Q: The target is a winged helix-turn-helix transcriptional regulator, with the sequence MDTMQKLSQERVEFAANMFKLLGHPLRLRIVELLDLQGEMTVTEIQTAVEEPQSTVSIYLNRMKTVGLLTSRREGNQSFYTLAEPKLRTLLDCLRGCPLDE

The starting minibinder is SAEEERKRRLRRLIRFFEELYRPFIRIFIEELKRDGVEIEDEDKLVDVLAQAGLDAIEEYVKEEEREEVFEILKRIVRRRIRRARAQ

A model of the two together, with the target as the first chain:
Amino acid sequence: MDTMQKLSQERVEFAANMFKLLGHPLRLRIVELLDLQGEMTVTEIQTAVEEPQSTVSIYLNRMKTVGLLTSRREGNQSFYTLAEPKLRTLLDCLRGCPLDE
Amino acid sequence: SAEEERKRRLRRLIRFFEELYRPFIRIFIEELKRDGVEIEDEDKLVDVLAQAGLDAIEEYVKEEEREEVFEILKRIVRRRIRRARAQ
């Protein structure tokens, strides 16, 4: 049937990137902070999660590379925000999903 | 014994993985259905998601355990996808 869509590699890669995010508590917390605060610098994120800046920077760059976050540079600071609207949907589901489903 | 403790540790890790990912897989499949998207190669989807899951928990998996864990994750992911598709 010509009307059926095929599962694109882009949707598969998005799901794979969500799997990677969900299994890593620090990355999940960073995404939650950005959801709540909107935009944060690397230093603000580092302070909130109490982790070394090098660790936070690596995770932010990985999430940016796969399209979950975006950043802008202002001076010598980088500001990160959520790039993918479906991240908020997933966060809402994780907060409200029953354990026994 | 050390082998029994290893198996107990892996079972806890796998249970954690399944409980965390179950609602996500359900939502993902429901979105595909809503959009009229067909999964033509279920095995490929399972492999990609199971590999992503293994990568996410790699800190808790010893190198010699990776193949074993990967096969278990594939079974879990496949089961959850098929269950979500049947709903």

A: All structures and binding outcomes here are computed predictions, and none comes from an assay.

Q: Does leucine in place of the binder's Glu19 leave predicted affinity intact?

A: No, it drops, and the starting design remains the running best. Glu19 has no steady contact with the target, and the variant cannot be placed with confidence, so contacts offer no explanation.

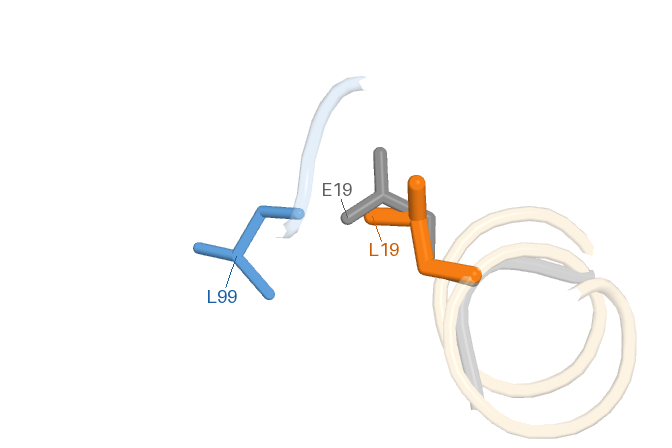
Leucine in place of Glu19, overlaid on the earlier pose near target Leu99, with the old side chain gray, the new one orange and the target blue. Only one of the repeated predictions is pictured each time, with dashes for its possible hydrogen bonds; a bond that most other predictions lack is treated as absent in the text.

Q: What happens with phenylalanine in place of Leu20, lysine in place of Glu40 and valine in place of Ala52?

A: Predicted binding weakens, so none is kept. Leu20 rests on target Leu22, Glu40 on target Lys6, and Ala52 on target Ala16 and Lys20. Larger side chains might crowd the interface, and a lysine might repel target Lys6, but without a reliable pose these are guesses.

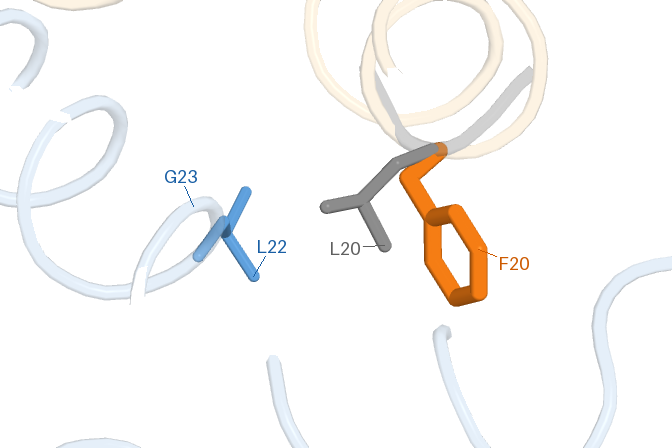
Phenylalanine in place of Leu20, overlaid on the earlier pose beside target Leu22 and Gly23.

Q: Are asparagine in place of Phe17, leucine in place of Glu19 and valine in place of Glu38 tolerated?

A: Yes, predicted affinity even improves greatly, making this the running best. Asn17 only grazes target Phe19, where Phe17 sat firmly, while Leu19 meets target Leu99. In the loop, Val38 keeps the glutamate's contact with target Met4 and backbone hydrogen bonds to target Gln5 and Leu7.

The binder's Tyr21 loses its hydrogen bonds to the target backbone, but its Phe16 gains target Gly23, His24 and Pro25, suggesting that the first helix settles differently. No single substitution can take the credit, and Leu19 alone was unfavorable.

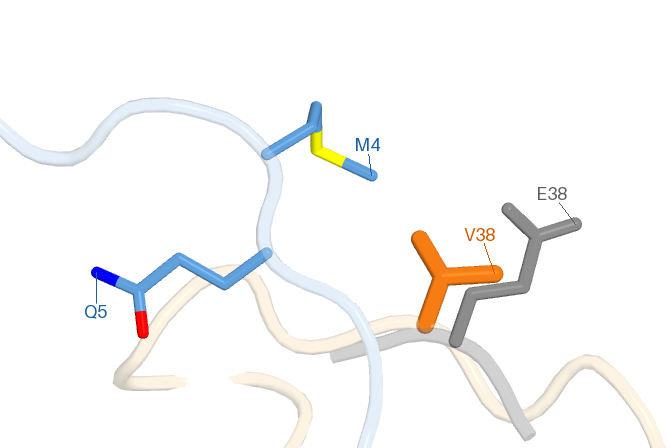
Valine in place of Glu38, with target Met4 and Gln5.

Q: Does methionine in place of Phe28 preserve predicted affinity?

A: No, it falls, and Phe28 stays. Its ring, on the first helix, lies against target Ala15, which methionine hardly reaches. A broad, rigid side chain probably covers that small residue better than a flexible one.

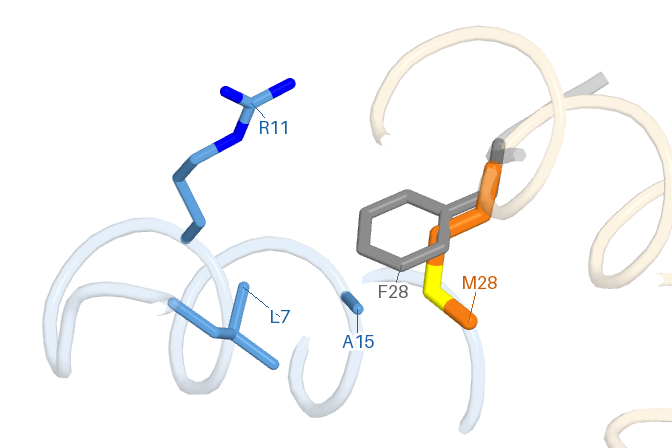
Methionine in place of Phe28, with target Leu7, Arg11 and Ala15.

Q: What happens if we go with threonine in place of Phe24?

A: Binding is predicted to weaken, so Phe24 stays. It fills a hydrophobic patch formed by target Ala15, Met18, Phe19 and Leu90, of which threonine retains only Phe19. The small, polar side chain likely leaves the patch underfilled.

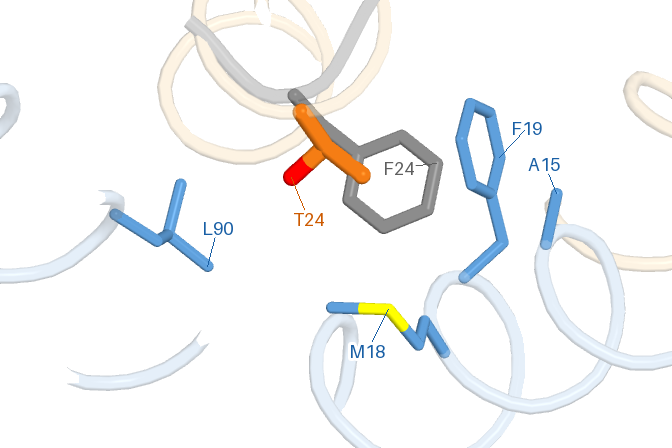
Threonine in place of Phe24, with target Ala15, Met18, Phe19 and Leu90.

Q: Can the binder take glutamate in place of Phe16, phenylalanine in place of Asn17 and alanine in place of Pro23?

A: No, predicted affinity is lost, and all are discarded. Phe16 spans target Gly23, His24, Pro25 and Leu28, whereas glutamate finds no lasting partner. Ala23 keeps target Leu94 but loses the proline's contact with target Leu90. The restored Phe17 leans on target Gly23, apparently too little to repay the lost nonpolar packing.

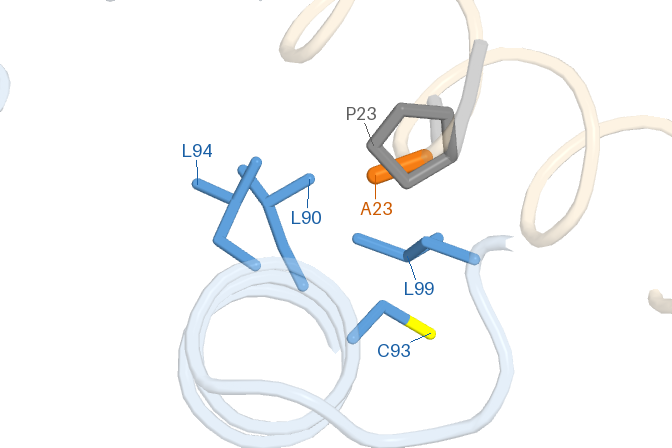
Alanine in place of Pro23, with target Leu90, Cys93, Leu94 and Leu99.

Q: Does proline in place of Lys62 leave predicted affinity intact?

A: It actually rises sharply, and this becomes the running best. Neither residue makes steady contact with the target from this loop, though the binder's Leu13 now reaches target Pro25. Proline restricts the backbone and may steady the turn after the second helix, but contacts alone hardly explain so large a gain.

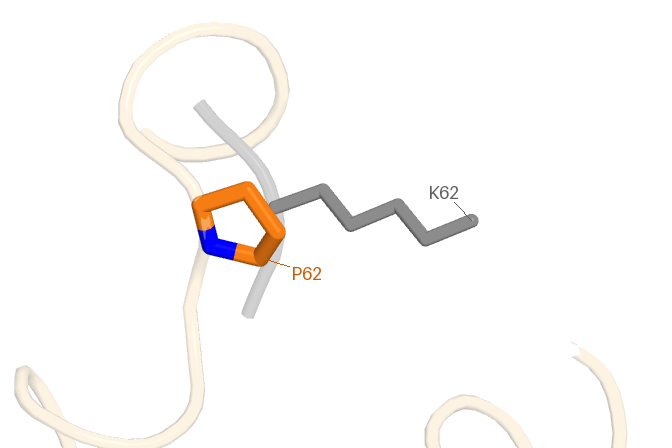
Proline in place of Lys62, with no target residue near enough to draw.

Q: What comes of leucine in place of Phe16, isoleucine in place of Phe24 and glutamate in place of Ala84?

A: Predicted binding gets much weaker, and the running best stands. Leu16 holds target Pro25 and Leu99 but gives up target Gly23, His24 and Leu28, and Ile24 loses target Ala15. Position 84, on the third helix, has no steady contact either way. The smaller side chains seem unable to match the rings' reach, though their separate costs are unknown.

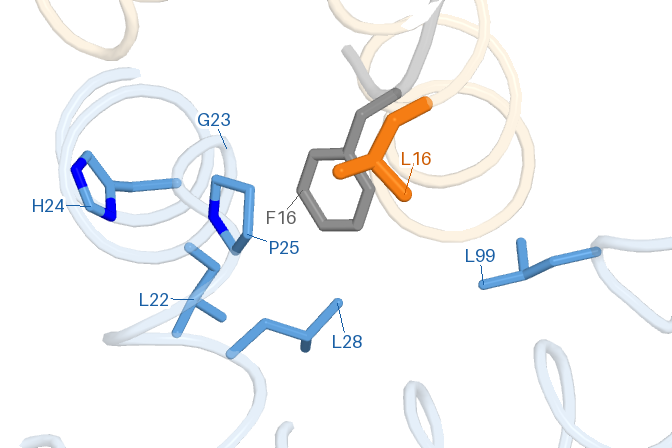
Leucine in place of Phe16, with target Gly23, His24, Pro25, Leu28 and Leu99.

Q: Are arginine in place of Leu13, tyrosine in place of Asp35 and alanine in place of Gly53 tolerated?

A: No, predicted affinity falls steeply, so none carries forward. Arg13 only brushes target Pro25, where leucine packed, and Tyr35 forfeits the aspartate's salt bridge to target Arg11. Position 53 remains at the fringe of target Phe19. The binder's Phe16 also slips off target Gly23 and His24, so losses at both ends of the first helix plausibly add up.

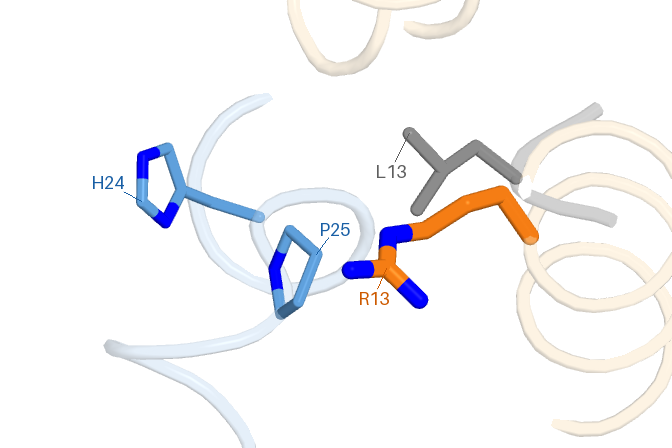
Arginine in place of Leu13, with target His24 and Pro25.

Q: Does predicted affinity hold with leucine in place of Arg9, phenylalanine in place of Leu32 and glutamate in place of Val38?

A: It increases, and all three join the running best. Position 9 has no steady contact before or after. Phe32 keeps the leucine's contact with target Arg11 but not target Leu7. The returning Glu38 just skims target Ser8, losing target Met4 and the backbone bonds to target Gln5 and Leu7.

Meanwhile the binder's Phe28 gains target Phe14 and Met18, and its Ile27 gains target Lys86. Better helix packing may outweigh the loop's lost grip, though the responsible substitution is unclear.

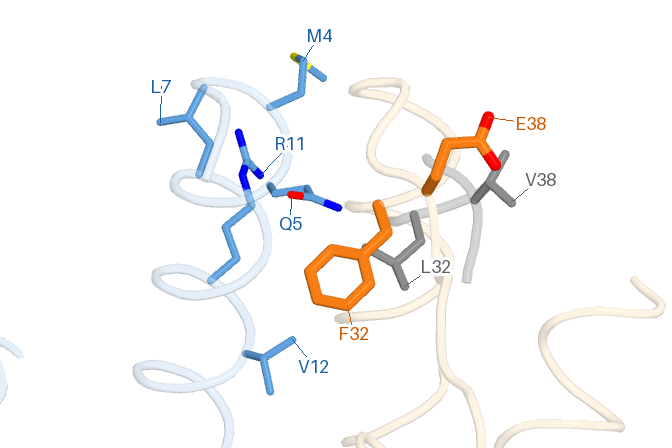
Glutamate in place of Val38 and phenylalanine in place of Leu32, with target Met4, Gln5, Leu7, Arg11 and Val12.

Q: What happens with leucine in place of Asn17, valine in place of Phe32 and phenylalanine in place of Tyr60?

A: Predicted binding is far weaker, and the set is dropped. Leu17 still lies against target Phe19 and Gly23, but cannot make the asparagine's hydrogen bond to the Gly23 backbone. Val32 scarcely touches target Arg11. Phe60, lacking the hydroxyl, loses the tyrosine's hydrogen bond and packing with target His24. Any of these losses could contribute.

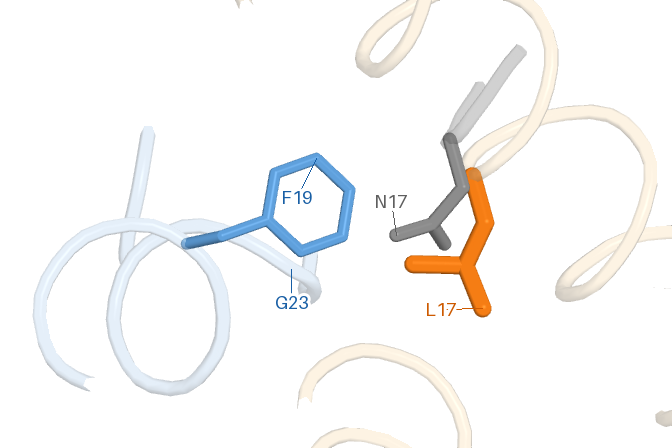
Leucine in place of Asn17, with target Phe19 and Gly23.

Q: Is tyrosine in place of Leu49 tolerated?

A: No, predicted affinity declines, and Leu49 stays. From the second helix, tyrosine keeps target Ala15 and adds target Ala16, but the binder's Ile27 loses target Lys86. The bulkier ring may nudge the helices out of position, so extra contact need not mean a better fit.

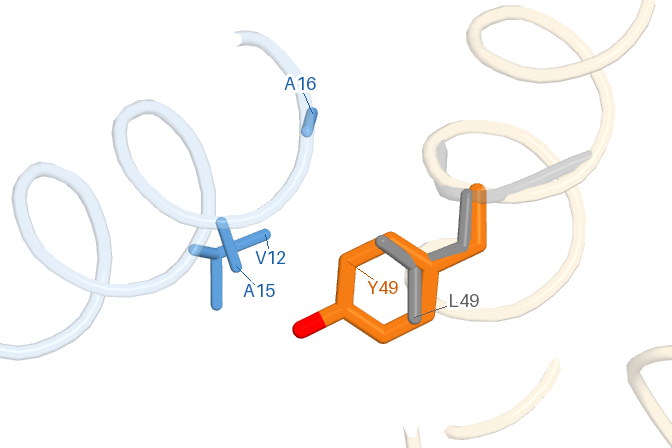
Tyrosine in place of Leu49, with target Val12, Ala15 and Ala16.

Q: Does predicted affinity survive glutamate in place of Arg12, valine in place of Phe32 and phenylalanine in place of Tyr60?

A: No, it drops, leaving the running best unchanged. Position 12 has no steady partner either way. Val32 and Phe60 again loosen contact with target Arg11 and His24, and in both steps with this pair the binder's Phe28 loses target Phe14 and Met18. The drop is smaller this time, hinting that Asn17 matters, though the glutamate clouds the comparison.

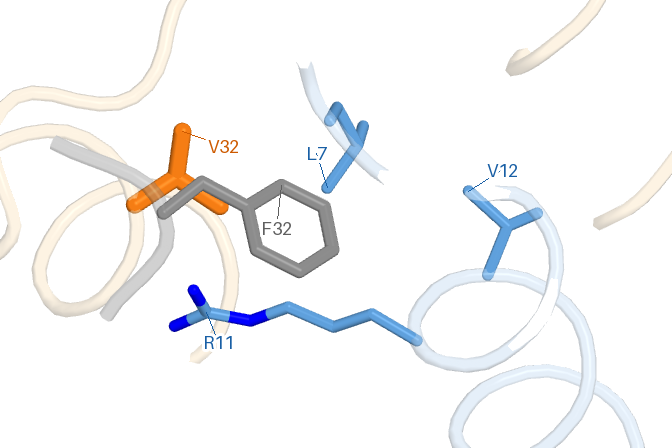
Valine in place of Phe32, with target Leu7, Arg11 and Val12.

Q: What if we go with tryptophan in place of Phe24, asparagine in place of Glu38 and glutamate in place of Asp55?

A: Predicted binding weakens greatly, so none is adopted. Trp24 keeps target Ala15, Met18 and Phe19 but loses target Leu90. Asn38, like the glutamate, only grazes target Ser8. Glu55 adds a salt bridge to target Lys20, which does not rescue the design. With the threonine and isoleucine results, this suggests that position 24 needs phenylalanine's shape as well as bulk.

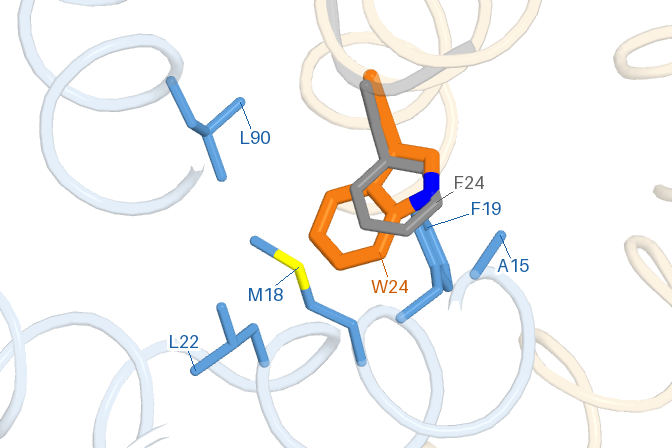
Tryptophan in place of Phe24, with target Ala15, Met18, Phe19, Leu22 and Leu90.

Q: Are glutamate in place of Leu20, methionine in place of Pro23 and methionine in place of Phe24 tolerated?

A: No, much of the predicted affinity is lost, and the originals stay. Leu20 nestles among target Phe19, Leu22, Leu90 and Leu94, with Pro23 against target Leu90, Cys93 and Leu94, and Phe24 alongside. Burying a charge there is probably costly, but no dependable pose emerges to show it.

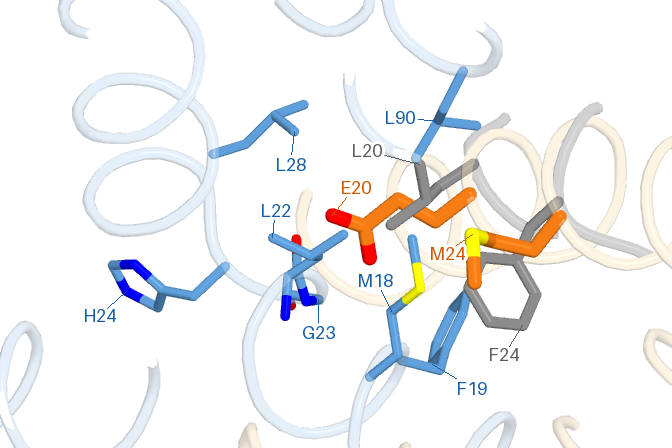
Glutamate in place of Leu20 and methionine in place of Phe24, overlaid on the earlier pose near target Met18, Phe19, Leu22 and Leu90.

Q: Does valine in place of Ile27 leave predicted affinity intact?

A: No, it decreases, so Ile27 remains. Isoleucine touches target Lys86, Thr89 and Leu90, while valine keeps only Thr89 and picks up target Cys93. The binder's Tyr60 also loses its hydrogen bond to target His24. Isoleucine's extra carbon seems to help seat the binder.

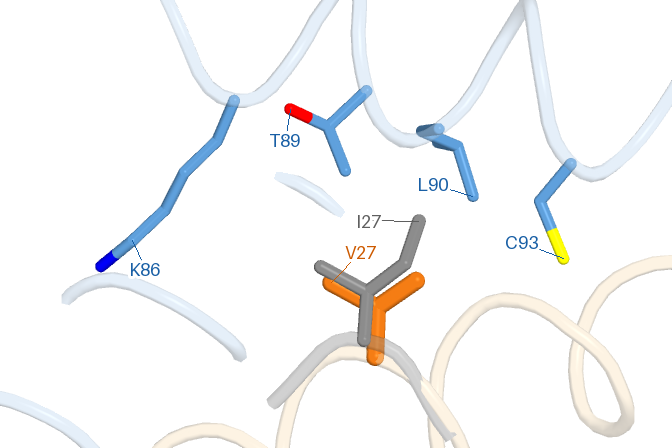
Valine in place of Ile27, with target Lys86, Thr89, Leu90 and Cys93.

Q: What happens with tyrosine in place of Leu20, aspartate in place of Phe28 and leucine in place of Glu40?

A: Predicted binding gets far weaker, and none is retained. Glu40 is peripheral, just brushing target Gln5, but Leu20 is central and Phe28 covers target Phe14, Ala15, Met18 and Lys86. Tyrosine may be too large and aspartate too polar, although the variant's placement is too uncertain to tell.

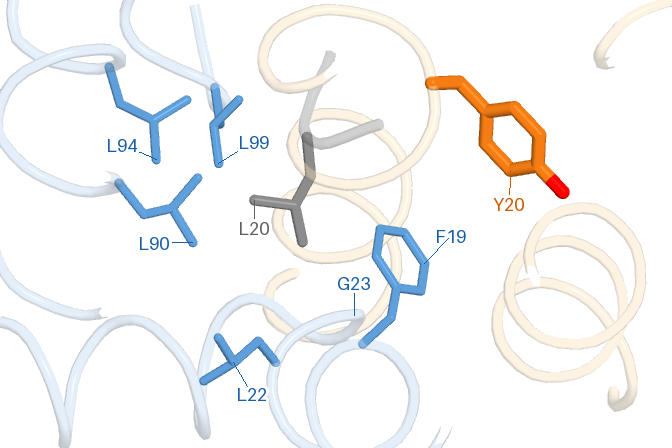
Tyrosine in place of Leu20, overlaid on the earlier pose among target Phe19, Leu22, Leu90 and Leu94.

Q: Is serine in place of Ala56 tolerated?

A: Yes, predicted affinity is about the same, so the running best keeps alanine. Serine preserves the packing on target Lys20 and Gly23 and the binder's backbone hydrogen bond to target Arg27. It adds a hydrogen bond to the Gly23 backbone, perhaps offset by the cost of shedding water from its hydroxyl.

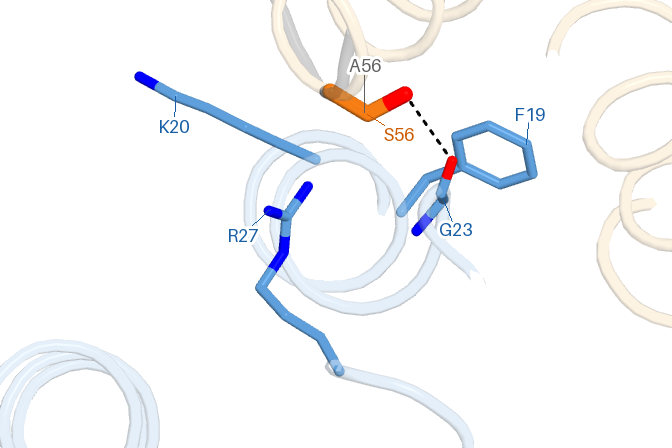
Serine in place of Ala56, with target Phe19, Lys20, Gly23 and Arg27.

Q: Which design is best overall?

A: The one with leucine in place of Arg9, asparagine in place of Phe17, leucine in place of Glu19, phenylalanine in place of Leu32 and proline in place of Lys62. It is predicted to bind far better than the start, with a confidently modelled interface. Its sequence is SAEEERKRLLRRLIRFNELLYRPFIRIFIEEFKRDGVEIEDEDKLVDVLAQAGLDAIEEYVPEEEREEVFEILKRIVRRRIRRARAQ

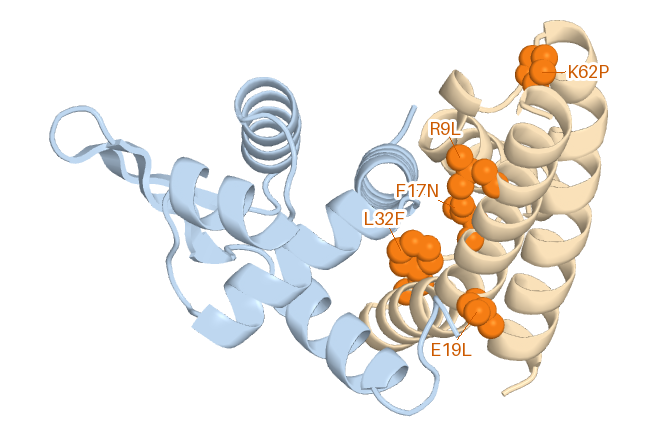
The final complex, with the target pale blue, the binder pale orange and side chains that differ from the start as orange spheres.

Q: What does this target want from a binder?

A: The predictions favor a closely fitted hydrophobic face on the binder's first helix. Phe24, Ile27 and Phe28 have the clearest support, covering target Phe14, Ala15, Met18, Phe19, Lys86 and Leu90. Evidence from combined substitutions also favors Leu20 and Pro23 near target Leu94, and Leu13 and aromatic Phe16 at target Pro25.

Around that core, they favor hydrogen bonds from Asn17 to the target's Gly23 backbone and from Tyr60 to target His24, with Phe32 and acidic Asp35 at target Arg11. The second helix does best with leucine at 49 and a small residue at 56, followed by proline at 62 in the loop.

They disfavor shrinking the core side chains or giving them a charge, enlarging positions 20, 24 or 49, and counting on an added polar contact to make up for lost packing.